Side-chain changes in a minibinder for a ComFB family protein

The target is a late competence development ComFB family protein from a Clostridiaceae bacterium, or possibly one domain of it.

Target sequence: MYHLKNSNEDIVSELTDRYMAEVEMCRCDKCRLDVIAYALNQLPAAYVVTRKGELFASIDATFLQNRADAVSAVTKGVKLVSQSPKHD

Starting binder sequence: SVQLLKDLKAFLQEKRAEVASRSNDDVIDETVDVLNELMEEFKDDKQIFDSLKTMKRILMNAKKNNASKMALKDQLQLFIEHTQKLIDAQ

Predicted complex (target, then binder):
Amino acid sequence: MYHLKNSNEDIVSELTDRYMAEVEMCRCDKCRLDVIAYALNQLPAAYVVTRKGELFASIDATFLQNRADAVSAVTKGVKLVSQSPKHD
Amino acid sequence: SVQLLKDLKAFLQEKRAEVASRSNDDVIDETVDVLNELMEEFKDDKQIFDSLKTMKRILMNAKKNNASKMALKDQLQLFIEHTQKLIDAQ
Repeated sequence: MYHLKNSNEDIVSELTDRYMAEVEMCRCDKCRLDVIAYALNQLPAAYVVTRKGELFASIDATFLQNRADAVSAVTKGVKLVSQSPKHD
Repeated sequence: SVQLLKDLKAFLQEKRAEVASRSNDDVIDETVDVLNELMEEFKDDKQIFDSLKTMKRILMNAKKNNASKMALKDQLQLFIEHTQKLIDAQ
């Protein structure tokens, strides 16, 4: 079974959870999703067709670049949301 | 060789540990110098060379954009993980 997905979603979600655990900030579902949304919107779309769960095995240099870009985007998102949470 | 990749991994681990106490520019400049030397050693291995070149480009951008210490530390961690994958592929 093939799946179409934005390959950035798993990477950004993983990094967001890791960074929010290390920063003093609100960790509600809304703030978490605001970070993820900000980071995904900073990244170029990277839709791929995969067989379930095979994105993380690459040693290609493009994979390294994509993760580095996600680190930068998530870091900015965490800073913005931590300073100005928009939750109820 | 595999040993050069293991030496790179250890060097990257040392630089990641130094991020908190040293300027980002110094950490970046020292790491780029090592990457340049290794790029010459691996010029005939496209996969390793392209990885080293990409690491260098990421660090140069981090310097240009005044990346935070948190971002630099995590980028070095990504390099450590990638270097381990290159070691495992040998």

All structures and effects described here are computed predictions, not measurements.

The first candidate changes the binder's phenylalanine 79, which rests against target Leu64, to methionine. This is expected to help greatly, and the candidate becomes the template for further changes. Met79 only grazes Leu64, but binder Thr54 now reaches target Ala61, and binder Gln75 gains contact and a backbone hydrogen bond with target Ala68. A flexible chain in place of a rigid ring may let the binder's helices settle more closely on the target.

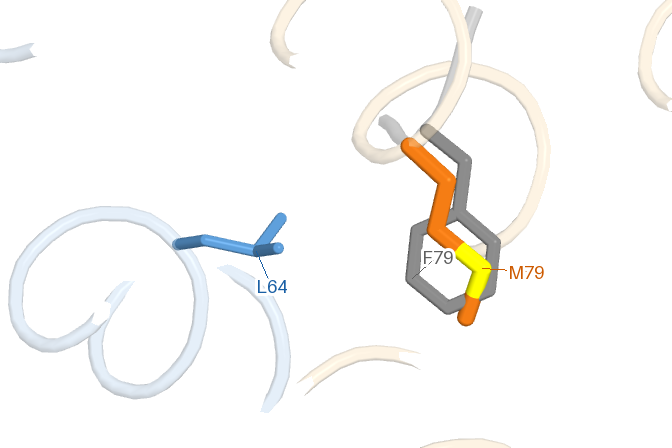
Phenylalanine 79 to methionine beside target Leu64, with the old side chain gray, the new one orange and the target blue. Here and below, any dashes link polar atoms that lie close in one sampled model; only those that persist from model to model count as bonds in the text.

The next candidate changes methionine 70 to isoleucine and leucine 78 to lysine. Met70 lies against target Tyr19, and Leu78 against target Arg67 and Ala68. The pair is expected to hurt badly, and the template stays. The model cannot place this binder reliably. Lys78 is a plausible cause, since it brings a positive charge to a nonpolar contact beside an arginine, but the changes are not tested separately.

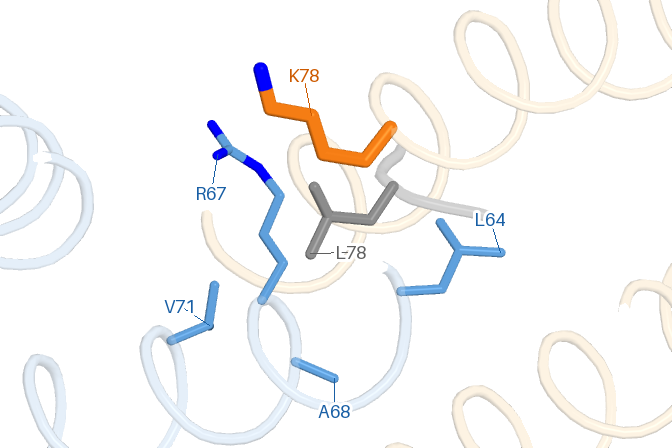
Leucine 78 to lysine, with target Leu64, Arg67, Ala68 and Val71.

Threonine 54, in contact with target Ala61, Leu64 and Gln65, is changed to arginine. On its own this is expected to hurt severely, so threonine is retained. No dependable arrangement of the complex emerges. A long, charged side chain probably fits poorly where a compact one sits close to the target helix.

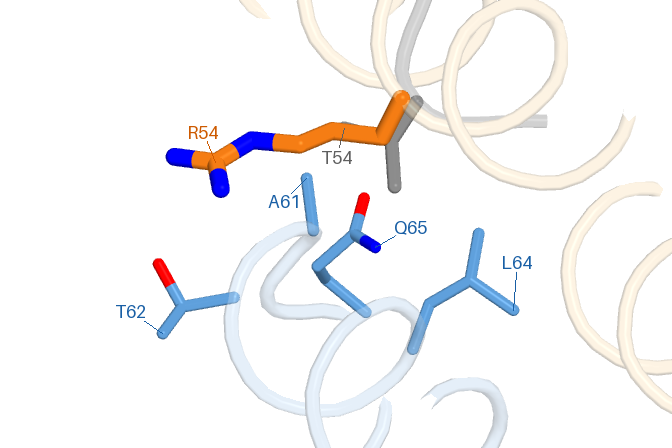
Threonine 54 to arginine, with target Ala61, Thr62, Leu64 and Gln65.

Another candidate changes phenylalanine 49 to histidine and glutamine 75 to phenylalanine. Phe49 has no lasting target contact, while Gln75 touches target Ala68 and Val71 and hydrogen-bonds to Ser72 and the Ala68 backbone. Together the changes are expected to help, and both enter the template. Phe75 gives up the hydrogen bonds but still covers Ala68 and Val71. Binder Met70 gains contact with target Glu22 and a backbone hydrogen bond to Tyr19, while binder Ala71 leaves target Thr75. Since His49 makes no lasting contact either, the likelier source of the gain is a ring that suits a nonpolar patch.

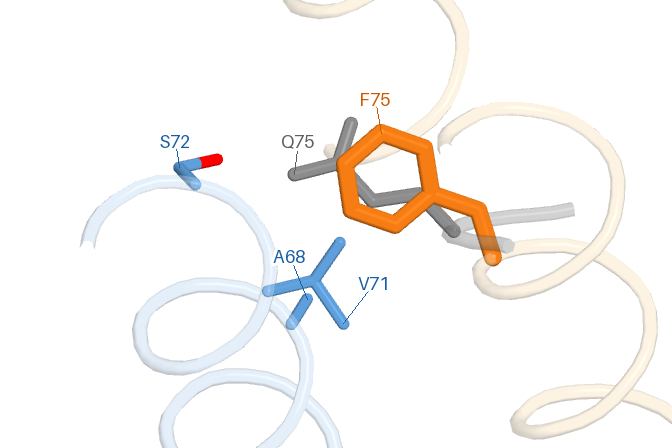
Glutamine 75 to phenylalanine, with target Ala68, Val71 and Ser72.

Asparagine 65 is next changed to aspartate, and alanine 71 to glutamate. The former makes no persistent contact, and the latter just brushes target Tyr19 and Val71. The result is expected to help and becomes the template. Glu71 lies along target Tyr19, Val71 and Thr75 and hydrogen-bonds to that threonine. Its length probably spans a gap that alanine leaves open, although an indirect contribution from Asp65, which still has no regular partner, cannot be excluded.

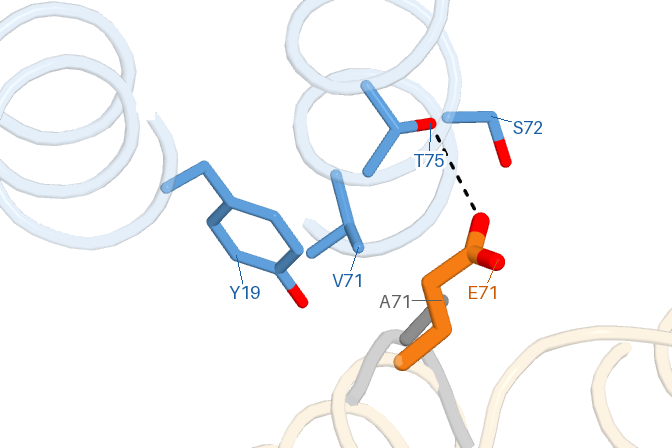
Alanine 71 to glutamate, with target Tyr19, Val71, Ser72 and Thr75.

The following candidate changes arginine 57 to aspartate and phenylalanine 75 to alanine. Arg57 hydrogen-bonds to target Gln65, and Phe75 covers target Ala68 and Val71. This is expected to hurt greatly, and neither change is kept. The binder's position becomes uncertain. Aspartate may be too short to reach Gln65 and alanine too small to cover the patch, and either loss could be responsible.

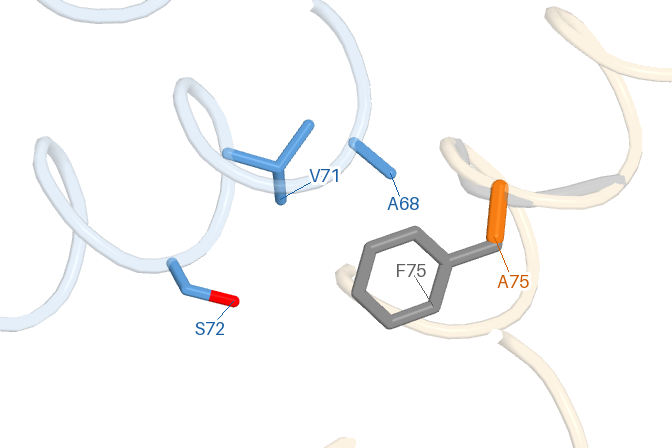
Phenylalanine 75 to alanine, laid onto the template's pose, with target Ala68, Val71 and Ser72.

Isoleucine 58, which touches target Leu64, Gln65 and Ala68, is changed to leucine, while leucine 78, on target Arg67 and Ala68, is changed to valine. The pair is expected to hurt badly and is set aside. Leu58 loses Gln65, Val78 loses Ala68, and binder Met70 loses contacts with target Arg18, Tyr19 and Glu22. Binder Glu81 forms a salt bridge with target Arg67 but also approaches the like-charged Glu14. Both new residues are nonpolar, so branching and reach appear to matter as well as hydrophobicity.

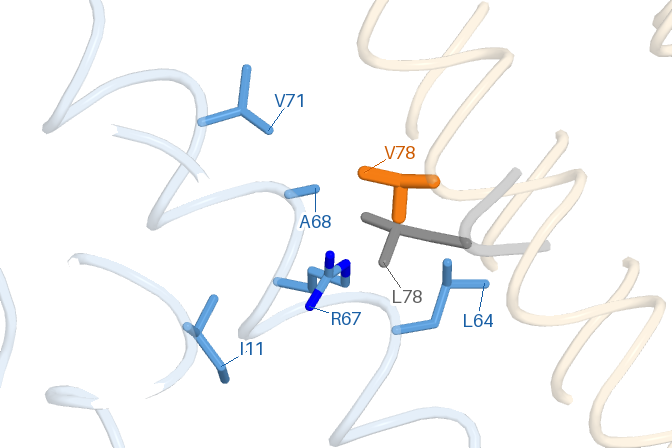
Leucine 78 to valine, with target Ile11, Leu64, Arg67, Ala68 and Val71.

Glutamate 71 and aspartate 74 are both changed to phenylalanine. Glu71 touches target Tyr19 and Val71 and hydrogen-bonds to Thr75, while Asp74 forms a salt bridge with target Arg18 and a hydrogen bond with Tyr19. The changes are expected to hurt, and the template stands. Phe71 meets target Val71 and Ser72, and Phe74 meets Tyr19 and Glu22, but neither ring can make the former polar bonds. Binder Lys73 and Glu81 form new salt bridges with target Glu22 and Arg18, while binder Thr54 and Ile58 lose target Gln65 and Leu64, respectively. The binder seems to shift into a poorer fit.

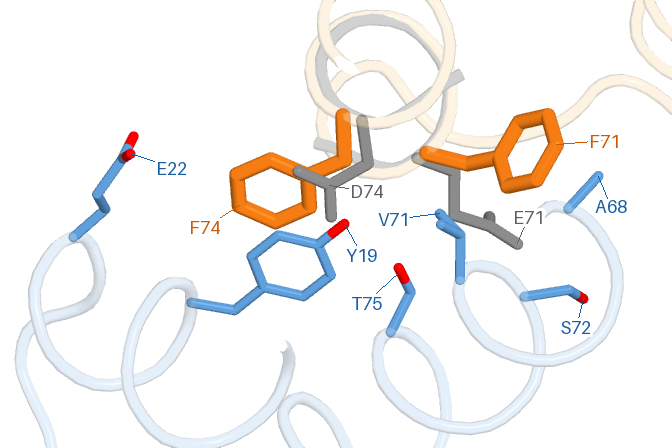
Glutamate 71 and aspartate 74 to phenylalanine, the old binder laid onto the new pose, with target Tyr19, Glu22, Ala68, Val71, Ser72 and Thr75.

Threonine 54 to arginine is tried again on the present template, where the threonine touches target Leu64 and Gln65. It is expected to hurt, though less drastically than before, and is not adopted. Arg54 contacts target Ala61 in place of both former partners, again suggesting that arginine is too long for this site.

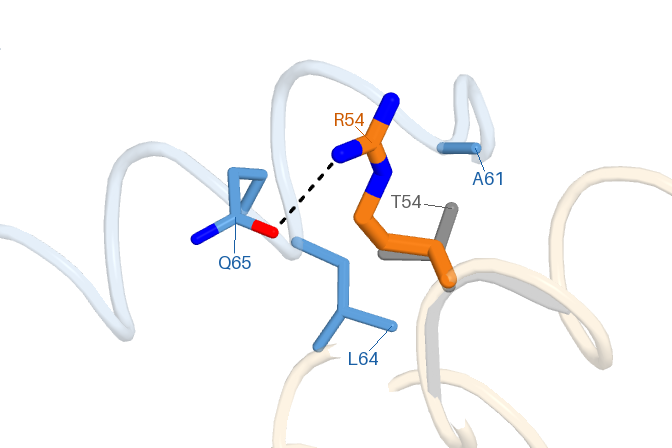
Threonine 54 to arginine, with target Ala61, Leu64 and Gln65.

A further candidate changes methionine 70 to isoleucine and lysine 85 to glutamate. Met70 touches target Arg18, Tyr19 and Glu22, and Lys85 rests on target Ile59. The pair is expected to make little difference, and the template is unchanged. Ile70 keeps Tyr19 and Glu22 but loses Arg18 and the backbone hydrogen bond. Glu85 only skims target Ala57 and Ile59, while binder Ala89 moves against Ile59. The apparent tolerance of Ile70 points toward Lys78 as the cause of the earlier setback, though the templates differ.

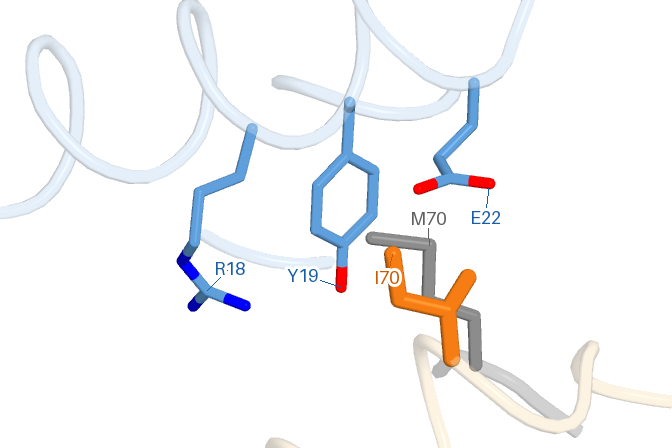
Methionine 70 to isoleucine, with target Arg18, Tyr19 and Glu22.

Methionine 79 is changed to tyrosine, and histidine 82 to valine. Met79 grazes target Leu64, while His82 touches target Ile59 and Leu64 and hydrogen-bonds to the Ile59 backbone. This combination is expected to hurt greatly and is dropped. Tyr79 presses on Leu64 and Val82 on target Phe63 and Leu64, but the hydrogen bond is gone. Binder Gln47, Thr54 and Leu78 also lose target Ile59, Gln65 and Ala68, respectively. A weaker hold on the Ile59 loop may be responsible, as may the return of a ring to position 79.

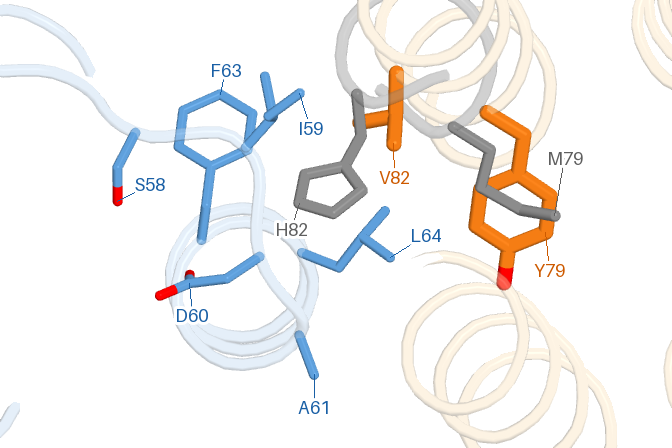
Histidine 82 to valine and methionine 79 to tyrosine, with target Ser58, Ile59, Asp60, Ala61, Phe63 and Leu64.

Alanine 89, in faint contact with target Ile59, is changed to tyrosine. The change is expected to neither help nor hurt appreciably, and alanine stays. Tyr89 lies against Ile59, but binder Lys85 loses its own contact there, so one interaction may simply replace another.

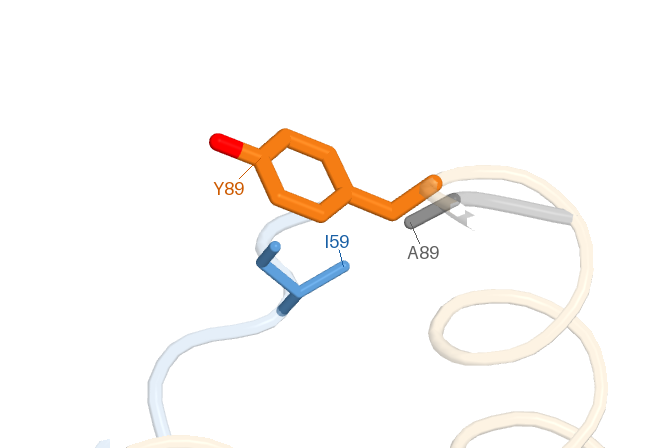
Alanine 89 to tyrosine, with target Ile59.

Next, arginine 57 is changed to methionine and aspartate 74 to glutamate. Arg57 bonds to target Gln65, and Asp74 to target Arg18 and Tyr19. The pair is expected to hurt severely and is not kept. Met57 has no lasting partner. Glu74 keeps the Arg18 salt bridge and reaches target Leu15 and Val71, but loses Tyr19, and binder Met70 loses contacts with target Arg18, Tyr19 and Glu22. Keeping the charge at position 74 evidently does not preserve the surrounding geometry.

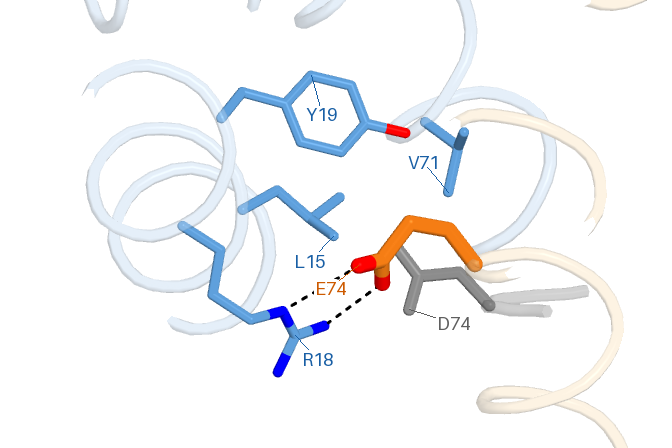
Aspartate 74 to glutamate, with target Leu15, Arg18, Tyr19 and Val71.

A related candidate changes arginine 57 to histidine, again with aspartate 74 to glutamate, altering the same partners of target Gln65, Arg18 and Tyr19. It too is expected to hurt greatly, and the template holds. His57 scarcely reaches Gln65. Glu74 keeps the salt bridge and touches target Leu15, Tyr19 and Val71, but makes no hydrogen bond to Tyr19, and binder Met70 suffers the same losses. The repetition suggests that glutamate is too long here, although both candidates also lack the Arg57 hydrogen bond.

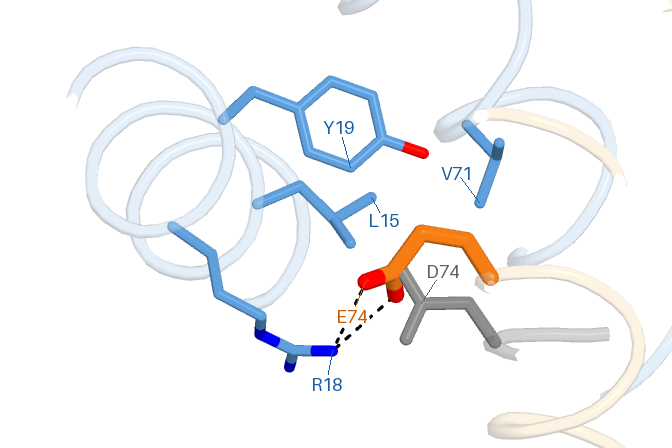
Aspartate 74 to glutamate in the His57 candidate, with target Leu15, Arg18, Tyr19 and Val71.

Arginine 57, the hydrogen-bond partner of target Gln65, is changed to asparagine, and isoleucine 58, on target Leu64, Gln65 and Ala68, to glutamate. These changes are expected to hurt badly and are discarded. The prediction yields no trustworthy complex. Asparagine may fall short of Gln65, and a carboxylate is probably costly to bury against leucine and alanine.

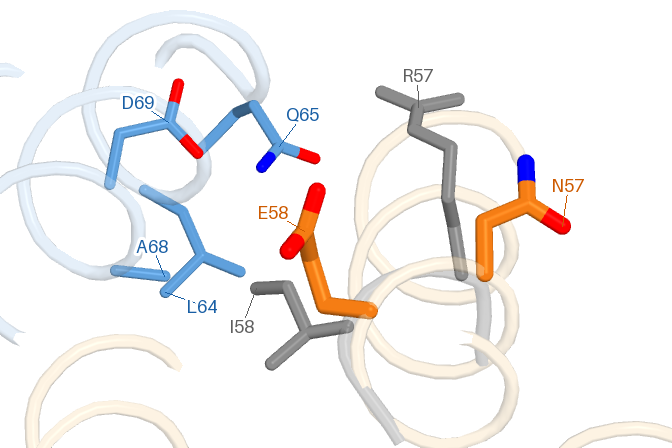
Isoleucine 58 to glutamate and arginine 57 to asparagine, laid onto the template's pose, with target Leu64, Gln65, Ala68 and Asp69.

Threonine 54 and glutamate 71 are both changed to tryptophan. Thr54 touches target Leu64 and Gln65, and Glu71 touches target Tyr19, Val71 and Thr75. The substitutions are expected to hurt severely, leaving the template in place. Where this binder would sit is unclear. Either large ring could crowd the interface, and tryptophan may also forfeit the hydrogen bond to target Thr75.

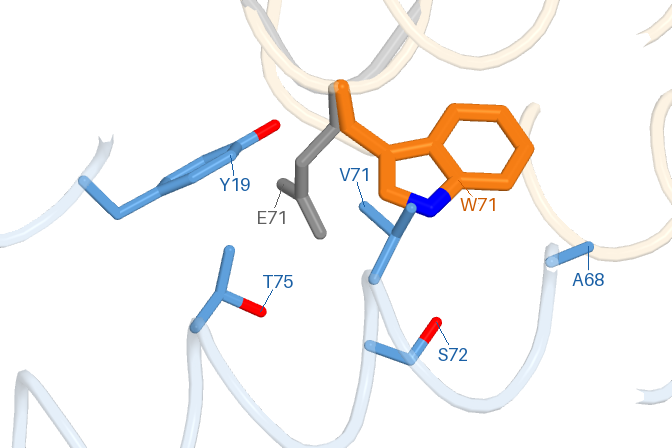
Glutamate 71 to tryptophan, laid onto the template's pose, with target Tyr19, Ala68, Val71, Ser72 and Thr75.

In the binder's first helix, glutamine 13 is changed to glutamate and alanine 20 to proline. Neither has a regular target contact. The pair is expected to have essentially no effect and is not carried forward. The new residues also stay clear of the target, which probably explains the result, even though proline tends to disrupt helices.

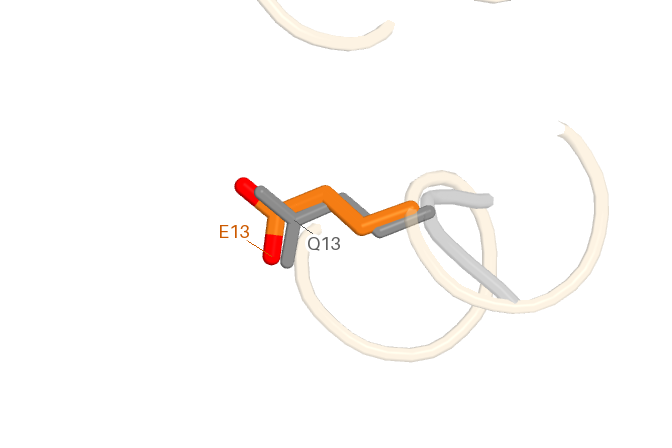
Glutamine 13 to glutamate, with no target residue near enough to be drawn.

Aspartate 50, which lightly touches target Ala61, is changed to threonine. Little change is expected, and the template keeps aspartate. Thr50 makes the same marginal contact, so the charge at this position seems unimportant.

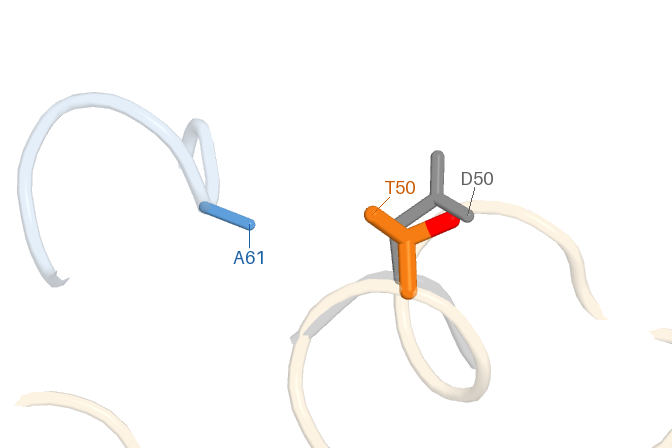
Aspartate 50 to threonine, with target Ala61.

The best design is the template reached with the fifth candidate, carrying His49, Asp65, Glu71, Phe75 and Met79. It is predicted to bind far better than the starting design, with a confidently modelled interface.

Final binder sequence: SVQLLKDLKAFLQEKRAEVASRSNDDVIDETVDVLNELMEEFKDDKQIHDSLKTMKRILMNAKKDNASKMELKDFLQLMIEHTQKLIDAQ

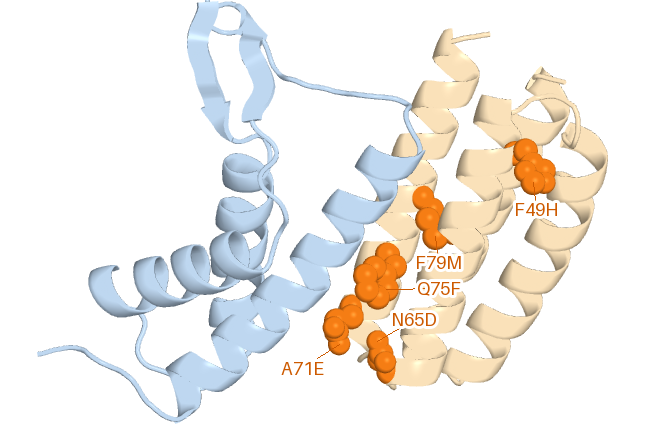
The final complex, with the target pale blue, the binder pale orange and side chains that differ from the start as orange spheres.

The predictions favor a binder whose third and fourth helices fit closely over target Leu64, Ala68 and Val71. On the binder, this means compact Thr54, nonpolar Met55, Ile58 and Leu78, an aromatic ring at 75, and flexible methionine at 79, the only gain traced to a single change. Polar residues of the proper length border this patch: Arg57 for target Gln65, Glu71 for target Thr75, Asp74 for target Arg18 and Tyr19, and His82 for the backbone of target Ile59. Binder Met70 adds contact around target Tyr19, and binder Gln47 and Lys85 flank target Ile59.

The predictions disfavor arginine at binder position 54. With less certainty, because the changes come in pairs, they also disfavor charge or altered branching at 58 and 78, rings at 54, 71, 74 and 79, a longer acid at 74, and the loss of Arg57, Phe75 or His82. The changes tried at 13, 20, 50, 85 and 89, like isoleucine at 70, appear tolerated but bring no predicted gain.